# Side-chain swaps in a minibinder against a Spirosoma protein

The target is a secretion system C-terminal sorting domain-containing protein from Spirosoma, possibly just one domain of it.

Target sequence: MFLVGPVKSFGQVIYSNTFTGASACPTQGNTPVVSANATGTPFTRSTVTCTAFTGVFNSATLNNTASINNSSYIEFSVTANANAKLNVTSLSFVRDASNSAPNQLEVRYSTDGFATSTSWGAAPITPTTGASTIWDFADFSVPGGTTLTFRFYPYGTQRADLGAGTASGTTGTFSVDNVTLNGTSPLPVNLVSFVGKASKNGVVLTWVTAWEEENQGFEVQKSMDAKSFEGAGFVDGKNSSKTQSVYEFTDQNVLPGLTYYYRLKQKDLNGETSTSKLVGVRAWADEQEAGIVIYPNPSQGMFTVSGNDLDKAGIHLYAPSGAEIPIQIAETENRQKLDIQVKTFLPPGIYFLTNNAPDGMGIKRLKVLFSK

The site is mostly loops, with a few strand residues, and the 63-residue binder meets it with two helices.

Starting binder: MKKFTKEELEKLLEEFLKELKEKVDEVYEANKDDPEKIKEDFDDFFGMMRRKIKRKIKEKEEE

Predicted complex (target, then binder):
Amino acid sequence: MFLVGPVKSFGQVIYSNTFTGASACPTQGNTPVVSANATGTPFTRSTVTCTAFTGVFNSATLNNTASINNSSYIEFSVTANANAKLNVTSLSFVRDASNSAPNQLEVRYSTDGFATSTSWGAAPITPTTGASTIWDFADFSVPGGTTLTFRFYPYGTQRADLGAGTASGTTGTFSVDNVTLNGTSPLPVNLVSFVGKASKNGVVLTWVTAWEEENQGFEVQKSMDAKSFEGAGFVDGKNSSKTQSVYEFTDQNVLPGLTYYYRLKQKDLNGETSTSKLVGVRAWADEQEAGIVIYPNPSQGMFTVSGNDLDKAGIHLYAPSGAEIPIQIAETENRQKLDIQVKTFLPPGIYFLTNNAPDGMGIKRLKVLFSK
Amino acid sequence: MKKFTKEELEKLLEEFLKELKEKVDEVYEANKDDPEKIKEDFDDFFGMMRRKIKRKIKEKEEE
């Protein structure tokens, strides 16, 4: 048996309207308290009319027929900010009806202007004290910027006091009080910093969150071209945290001297995602290897060799097996750059570019990574 | 649990007298020419006020 008075069975509050200090036909006290990441409307009326009674949202001119009237309701709405969302768990309210009022109630919600809706029929109001009511619908989420609207449809031919005769469609009244939408309006993770640095063991990424809400964690994504990203790993979040958290991830799958672009794809507990800004990091390379540069590396079959003393005849590409890979070499307007096009399909992997000195006294080998 | 003081009861009465005056104005503007609707209006109003008072008493007992 449900006790008289409000019983909060659920978590945080998105919207609260207590109508405290309201006039008989309130514009005062009809101002809701709404979570910081959302906005909400005061209650409004369609077809039903304002009628005097303080401290509640009271309405007359009710539908006294056996079925709901889609035009006869009171309503309120909430909208999460564009960068947030609503996670909604239940609606609580106190309801009451005057003696002659219709004693039936249907409540609906919609996110599409009532093209579709989810409905709930409350038990009839009997002549007692005001009824604490909870609609514990299946939990759902609403995207940021989308408006969630609730409509209350009082109706019915039976009087709330169960007296003789038909319920009044003029003087009978319906009221709500202590209207509470339970749930959360989370923001994305608040990322304070995201940085990367080169090390001998790979690219080290470090990031800091100011706080986290419903955060499953972060997919670390990487790219060679800042356009196509692949997953490099996943780091668990803290679900919820009110304080800073420091995270670290090392990408060991990098080649010396190449630039990699990273981003975090934050995933919340409901599977929704958001992405961070990019961070570019040039992987560690010994100074001895910096005399000749290959880019892009990894390559998809076309790359540039840049350096001093390049000799077109001395440039060869080899598979790990030692087999020579056919290449086309084009001179550029810059004598220190050669454009290389691989003429065959290459499996992804490490290949070796040689650059033979013209005098035959030295052979330099550079690793070339082919992706795809 | 606390009981009502005389001062708390006097304040409650003053609040309900203010509501009654507002209701009289509304009934006059809406139904002055229809005695049966006037009766129904006041029946509804006093029923609601009785329930409001009962709720306030129950809330006081539960503090």
């Amino acid at each position: 048996m449900f006790l008289v008075g409000p019983v909060k069975s659920f978590g945080q509050v998105i919207y609260s309207n207590t109508f405290t200090g309201a006039s008989a036909c309130p514009t005062q006290g009809n101002t809701p308290v709404v979570s910081a990441n959302a906005t909400g409307t005061p209650f409004t009326r369609s077809t039903v009319t304002c009628t005097a009674f303080t401290g509640v949202f009271n309405s007359a001119t009710l539908n006294n027929t056996a079925s709901i009237n889609n035009s006869s309701y009171i309503e309120f709405s909430v909208t999460a900010n564009a960068n947030a969302k609503l996670n909604v768990t239940s609606l609580s309210f106190v309801r009451d009806a005057s003696n002659s009022a219709p004693n039936q109630l249907e409540v609906r919600y919609s996110t599409d202007g009532f093209a579709t809706s989810t409905s709930w029929g409350a038990a009839p109001i009997t002549p007692t004290t005001g009824a604490s009511t909870i609609w514990d619908f299946a939990d759902f989420s609403v995207p940021g910027g989308t408006t969630l609207t609730f409509r209350f449809y009082p109706y019915g031919t039976q009087r709330a006091d169960l007296g003789a005769g038909t319920a009044s469609g003029t003087t009978g009244t319906f009221s709500v009080d202590n209207v509470t939408l339970n749930g959360t309006s989370p923001l994305p993770v608040n990322l304070v910093s995201f940085v990367g640095k080169a090390s001998k063991n790979g690219v080290v990424l470090t990031w800091v969150t100011a706080w986290e809400e419903e955060n499953q964690g972060f997919e670390v994504q990487k790219s060679m071209d800042a356009k196509s990203f692949e997953g490099a790993g996943f780091v668990d979040g803290k679900n919820s945290s009110k304080t800073q958290s420091v995270y670290e991830f090392t990408d060991q799958n990098v080649l010396p001297g190449l630039t990699y672009y990273y981003r975090l794809k934050q995933k919340d507990l409901n599977g929704e995602t958001s992405t961070s800004k990019l961070v570019g990091v040039r992987a560690w390379a010994d100074e001895q290897e910096a005399g000749i540069v290959i880019y892009p590396n990894p390559s998809q079959g076309m790359f540039t060799v840049s350096g001093n003393d390049l000799d077109k005849a001395g440039i060869h590409l080899y598979a790990p097996s030692g087999a020579e890979i056919p290449i086309q070499i084009a001179e550029t307007e810059n004598r220190q750059k050669l454009d290389i096009q691989v003429k065959t399909f290459l499996p992804p992997g490490i290949y070796f570019l040689t650059n033979n000195a013209p005098d035959g006294m030295g052979i330099k080998r550079l690793k070339v990574l082919f992706s795809k | 649990m606390k009981k009502f003081t005389k001062e708390e009861l006097e304040k409650l009465l003053e609040e309900f007298l203010k509501e009654l005056k507002e209701k009289v104005d509304e009934v006059y503007e809406a139904n002055k020419d229809d005695p049966e609707k006037i009766k129904e209006d006041f029946d509804d109003f006093f029923g609601m006020m009785r329930r409001k008072i009962k709720r306030k008493i129950k809330e006081k007992e539960e503090e």

Helix 1 lies against the target loop from Thr51 to Thr54. Helix 2 runs past target Thr170 and Thr171, the stretch from Asp96 to Ser100, and the ring of Phe53. Each round makes its swaps on the reference, the best binder so far. Nothing here is measured; every structure and outcome is a prediction.

## Met48Gln

Binder Met48, on helix 2, rests against target Phe53 and Ser98. Met48Gln leaves the predicted hold on the target about as it was. Glutamine keeps both contacts and adds hydrogen bonds to target Asn58 and Thr173, which may only repay the cost of stripping water from its amide. Methionine stays.

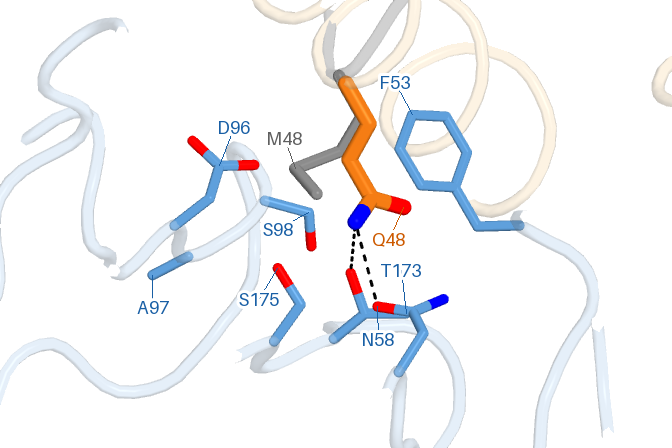
Met48Gln near target Phe53, Asn58, Ser98 and Thr173, with the old side chain gray, the new one orange and target residues blue. In every panel, a dashed line is a polar contact in that particular model; some don't hold up in repeat predictions, and the text doesn't count them.

## Asp41Glu + Phe45Tyr

On helix 2, Asp41 touches target Thr171 and Phe45 meets target Phe53. If both are swapped, the computed verdict is essentially no change, so the reference stands. Both new residues keep those partners, and Glu41 adds a hydrogen bond. The binder shifts, however, and its Glu40 loses contacts while others form elsewhere, so gains and losses plausibly cancel.

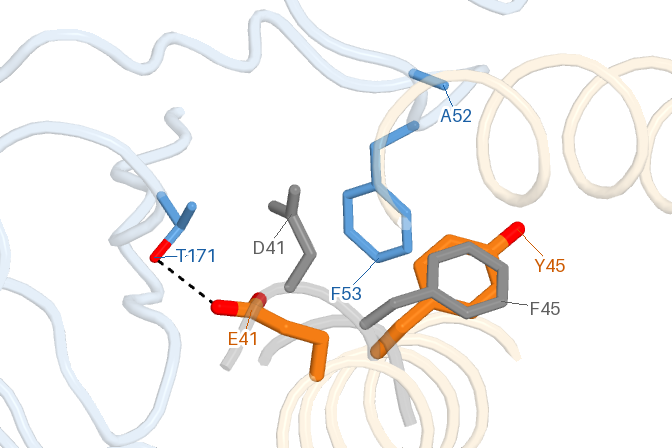
Asp41Glu + Phe45Tyr with target Ala52, Phe53 and Thr171.

## Asp44Gly + Met48Tyr

Binder Asp44 hydrogen-bonds to target Ser98 and Ser100 and to the backbone of Asn99 and Ser100; Met48 sits a turn along helix 2. Once both are swapped, the modelled interaction weakens sharply. No reliable placement emerges. Glycine cannot make the side-chain bonds and tyrosine may crowd the site, but the effects cannot be separated.

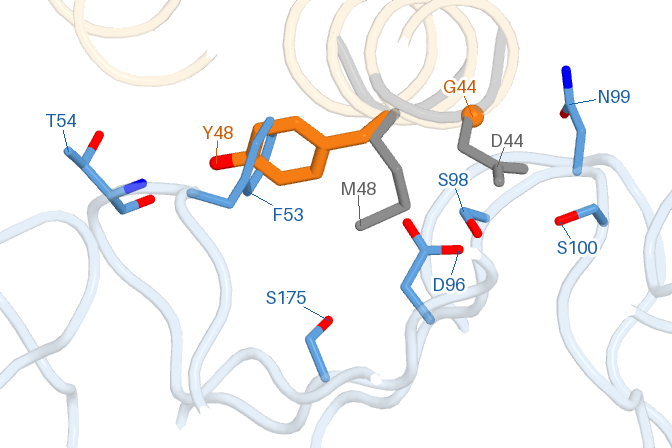
Asp44Gly + Met48Tyr laid onto the earlier design's pose, near target Phe53, Ser98, Asn99 and Ser100.

## Glu26Asn + Asp43Ala

Glu26, on helix 1, hydrogen-bonds to target Thr51 and the Ala52 backbone, while Asp43, on helix 2, only grazes target Asn99. The pair leaves the predicted grip far looser than the reference's, with no trustworthy pose. The shorter, neutral asparagine may fall short of the loop, though neither swap is tested alone.

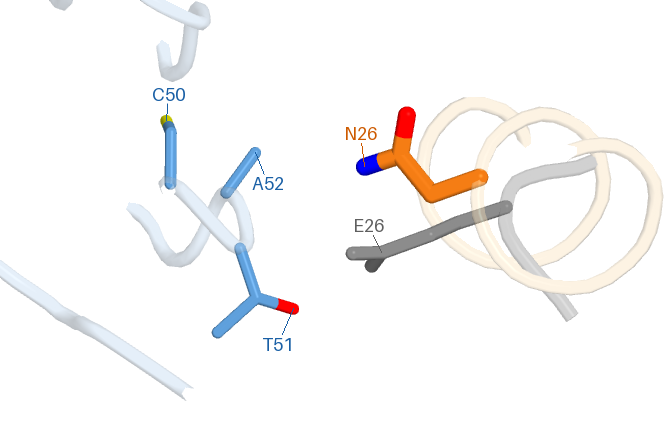
Glu26Asn beside target Cys50, Thr51 and Ala52.

## Phe45Ile

Binder Phe45 lies against target Phe53, alongside the binder's Met48 and Met49. With isoleucine there, the computed verdict is severe impairment. The binder's position becomes uncertain. Since tyrosine is tolerated in the earlier pair, this spot probably needs a broad aromatic face that a branched aliphatic chain cannot supply.

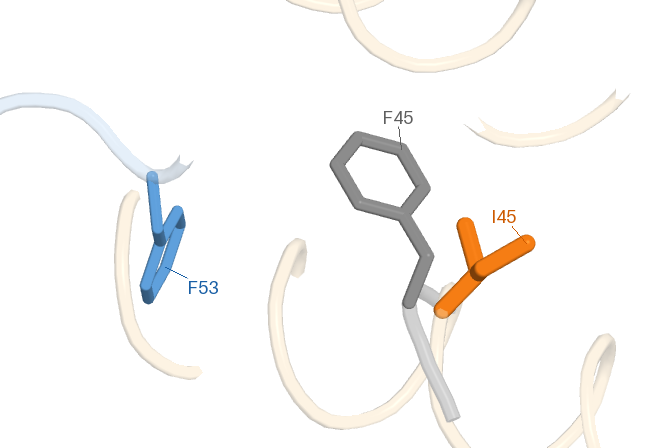
Phe45Ile next to target Phe53.

## Gly47Tyr

Gly47, on helix 2, just brushes target Asn99. Once tyrosine replaces it, the predicted interaction weakens. There is no dependable pose to inspect, but the helix may pass too close to the target here to accommodate a ring.

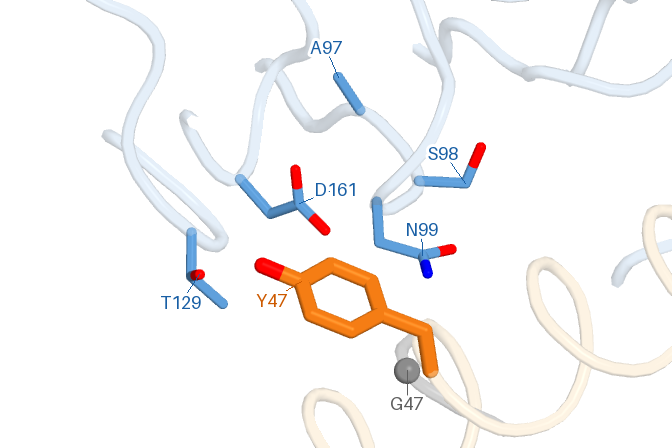
Gly47Tyr near target Ala97, Ser98, Asn99 and Thr129.

## Glu40Thr + Lys52Gln

Binder Glu40 touches target Ser100 and hydrogen-bonds to Ser168 and Thr171. Farther along helix 2, Lys52 leans on target Phe53 and bonds to Thr54. Swapping both leaves the modelled hold looser, and the placement unresolved. Threonine may lack glutamate's reach, although losing the lysine could also contribute.

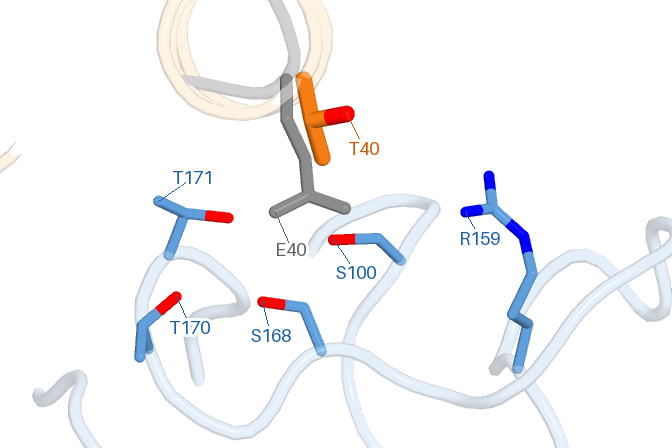
Glu40Thr among target Ser100, Arg159, Ser168 and Thr171.

## Asp44Phe + Arg55Thr

Binder Asp44 bonds to the target's Ser98 loop, while Arg55, late in helix 2, skims target Thr129 and Gly130. If these swaps go in, the prediction is little change, and the reference stays.

The binder settles differently, with Phe44 against target Phe53, Asp96, Ala97, Ser98 and Thr128. Binder Glu40 now bonds to target Ser98, and binder Glu19 lets go of target Thr54. New packing apparently offsets the lost polar contacts.

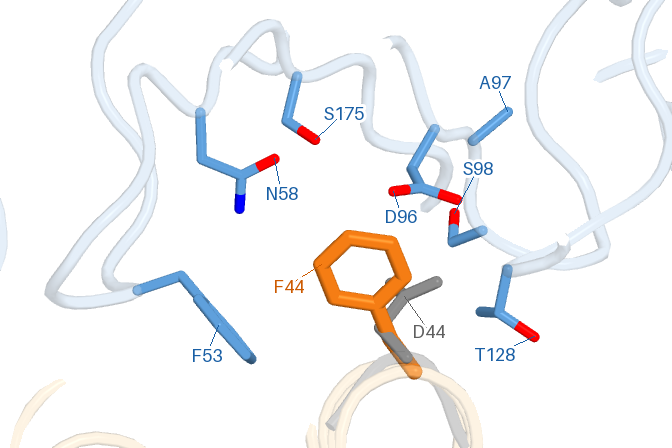
Asp44Phe, with the old binder laid onto the new pose, near target Phe53, Asp96, Ser98 and Thr128.

## Glu19Arg + Arg51Lys

Glu19, on helix 1, hydrogen-bonds to the side chain and backbone of target Thr54. Arg51, on helix 2, forms a salt bridge with target Asp96 and bonds to the Ala97 and Thr128 backbone. Once both change, the computed interaction weakens, and no convincing arrangement appears. Either swap could be responsible: arginine cannot accept hydrogen bonds as glutamate does, and lysine lacks arginine's broad array of donors.

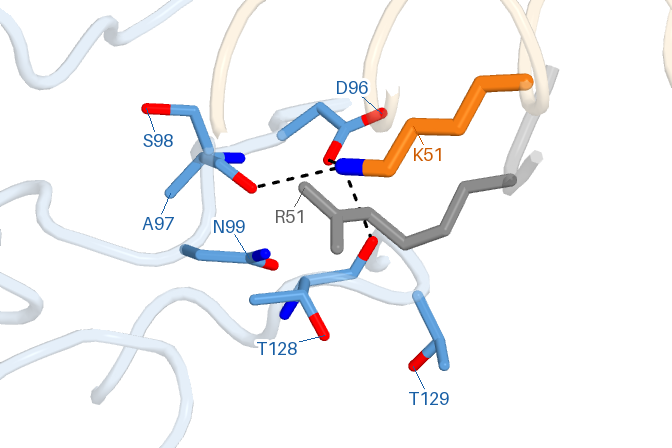
Arg51Lys near target Asp96, Ala97, Thr128 and Thr129.

## Glu19Asp

This round shortens binder Glu19, the partner of target Thr54, by one methylene. The swap leaves the predicted hold far tighter, and the variant becomes the reference.

Aspartate keeps the bonds to target Thr54 and also contacts Phe53. Binder Glu15 now meets that threonine, while binder Lys52 loses its bond to the hydroxyl. A shorter acid probably makes the same bonds with less loss of freedom and lets helix 1 sit more snugly.

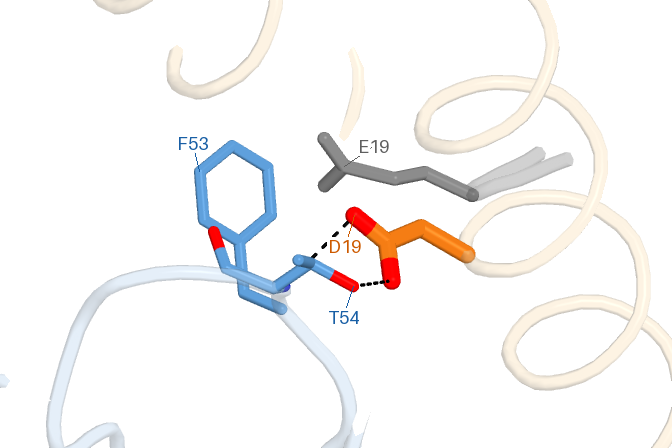
Glu19Asp with target Phe53 and Thr54.

## Asp44Gln

In the new reference, binder Asp44 still grips target Ser98, Asn99 and Ser100. If glutamine takes over, the modelled verdict is a large impairment. It keeps most of the hydrogen bonds but loses the backbone bond and packing at target Ser100. Binder Glu40 also releases target Ser168, and binder Met48 leaves target Ser98. A longer, neutral chain seems to fit this loop poorly and disturb its neighbours.

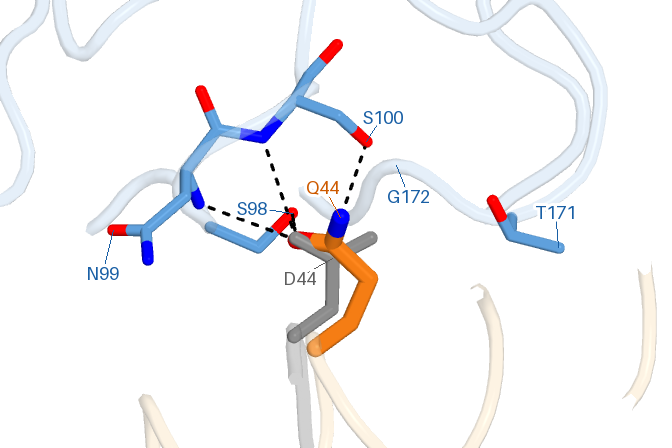
Asp44Gln beside target Ser98, Asn99 and Ser100.

## Asp44Pro

The same binder aspartate, bonded to the target's Ser98 loop, now becomes proline. Once it does, the predicted interaction weakens greatly, with no credible pose. Proline has no polar side chain to offer and probably distorts helix 2 as well.

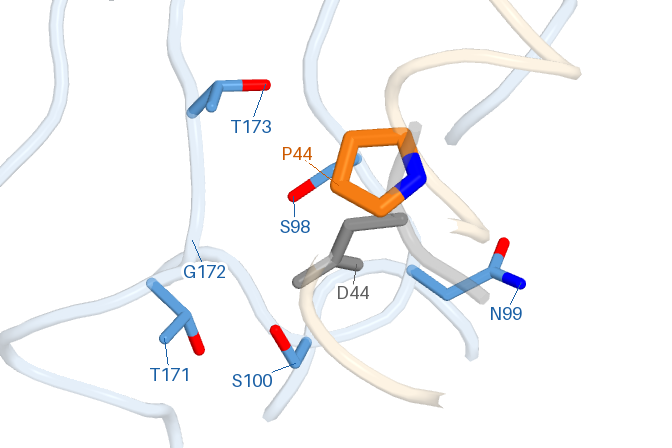
Asp44Pro near target Ser98, Asn99, Ser100 and Thr171.

## Lys52Tyr

Binder Lys52 lies on target Phe53 and bonds to the Thr54 backbone. Lys52Tyr leaves the computed hold tighter and is carried forward.

Tyrosine gives up the backbone bond but covers target Phe53, Gly55 and Val56. Binder Phe16 also reaches target Phe53, and binder Arg55 meets target Val94 and Asp177. The ring likely fills this largely nonpolar patch better than a flexible, charged chain.

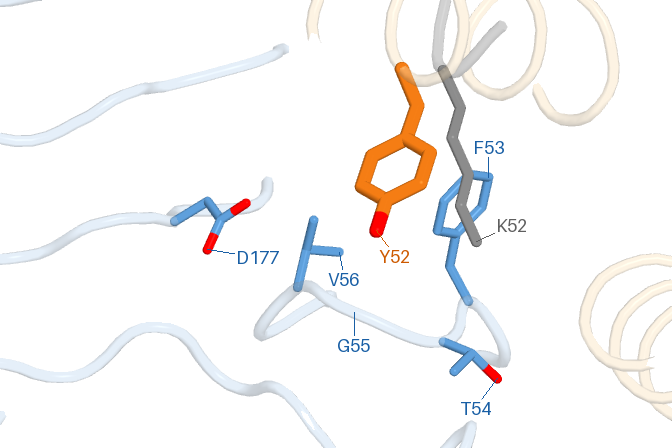
Lys52Tyr with target Phe53, Thr54, Gly55 and Val56.

## Asn31Phe + Asp41Ala

Asn31, late in helix 1, scarcely reaches target Thr171, which binder Asp41 touches. With both swapped, the predicted verdict is improvement, and the pair joins the reference.

Phe31 lies over target Thr170 and Thr171, and binder Ala41 and Lys37 both contact the latter, though binder Glu22 leaves target Ala52. Threonine methyl groups may favor these less polar neighbours, but this round cannot divide the credit.

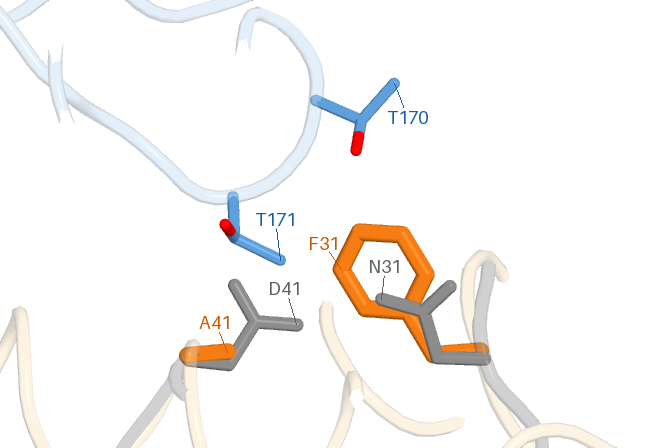
Asn31Phe + Asp41Ala beside target Thr170 and Thr171.

## Asp19His + Arg55Glu

Binder Asp19 bonds to target Thr54, while binder Arg55 now touches target Val94 and Gly130 and forms a salt bridge with Asp177. Once both are replaced, the modelled interaction weakens drastically.

His19 keeps the packing but not the hydrogen bonds, and Glu55 hardly reaches target Gly130. Binder Phe16, Tyr52 and Glu59 lose contacts too. The missing bonds and an acid placed near target Asp177 could both contribute.

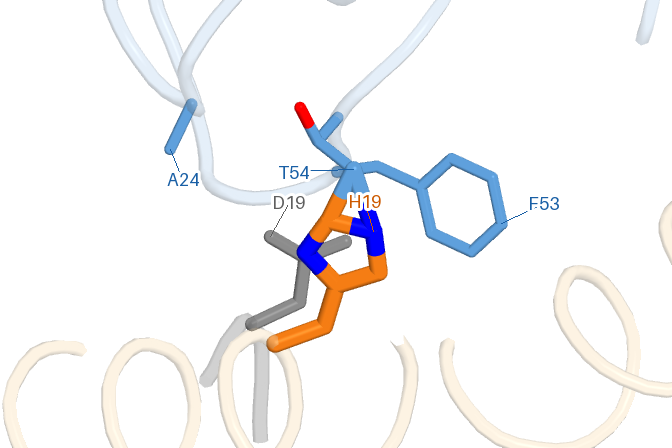
Asp19His near target Ala24, Phe53 and Thr54.

## Phe31Val + Lys58Glu

Binder Phe31 covers target Thr170 and Thr171; Lys58, on helix 2, has no lasting partner on the target. These swaps leave the expected hold looser.

Val31 only grazes target Thr171, binder Lys37 loses contacts with both threonines, and Glu58 stays unengaged. Valine is probably too short, although an effect of the charge reversal cannot be excluded.

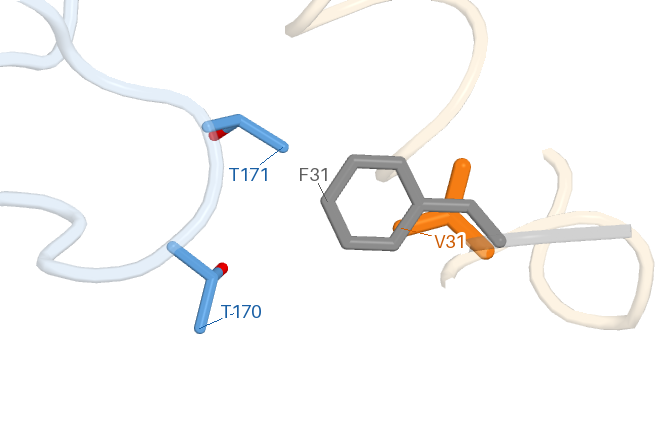
Phe31Val with target Thr170 and Thr171.

## Glu19Asp + Asn31Phe + Asp41Ala + Lys52Tyr

The best design of the series carries these four swaps. It is predicted to bind far better than the start, with a confidently modelled interface.

Final binder: MKKFTKEELEKLLEEFLKDLKEKVDEVYEAFKDDPEKIKEAFDDFFGMMRRYIKRKIKEKEEE

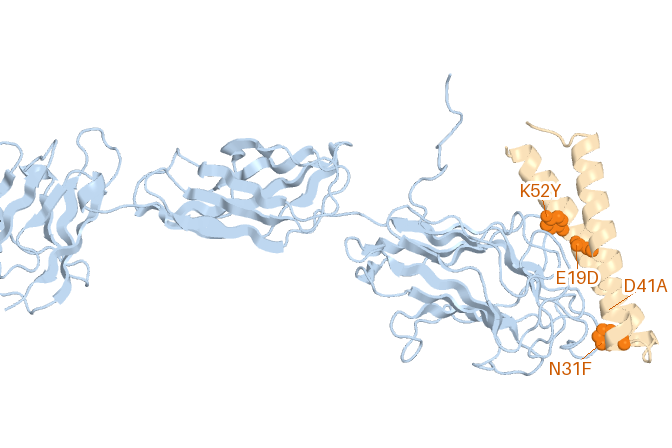
The whole final complex, with the target pale blue, the binder pale orange and side chains that differ from the start as orange spheres.

## What this target wants

The predictions favor an aromatic and nonpolar cluster around target Phe53, supplied by binder Phe16, Phe45, Met48, Met49 and Tyr52, with rings preferred at 45 and 52. Over target Thr170 and Thr171, they favor a large ring at binder position 31 together with alanine at 41.

The loops' polar groups are best met by short acids: binder Asp19 at target Thr54, and binder Asp44 at target Ser98 to Ser100. Phenylalanine at 44 breaks even, but in a shifted pose and alongside Arg55Thr. Binder Glu26 and Glu40 also look worth keeping, as do Arg51 and Arg55 opposite target Asp96 and Asp177, though that evidence comes from paired swaps.

The predictions disfavor glutamine or proline at binder position 44, isoleucine at 45 and a bulky ring at 47. Extra hydrogen bonds, as Gln48 shows, need not improve predicted binding.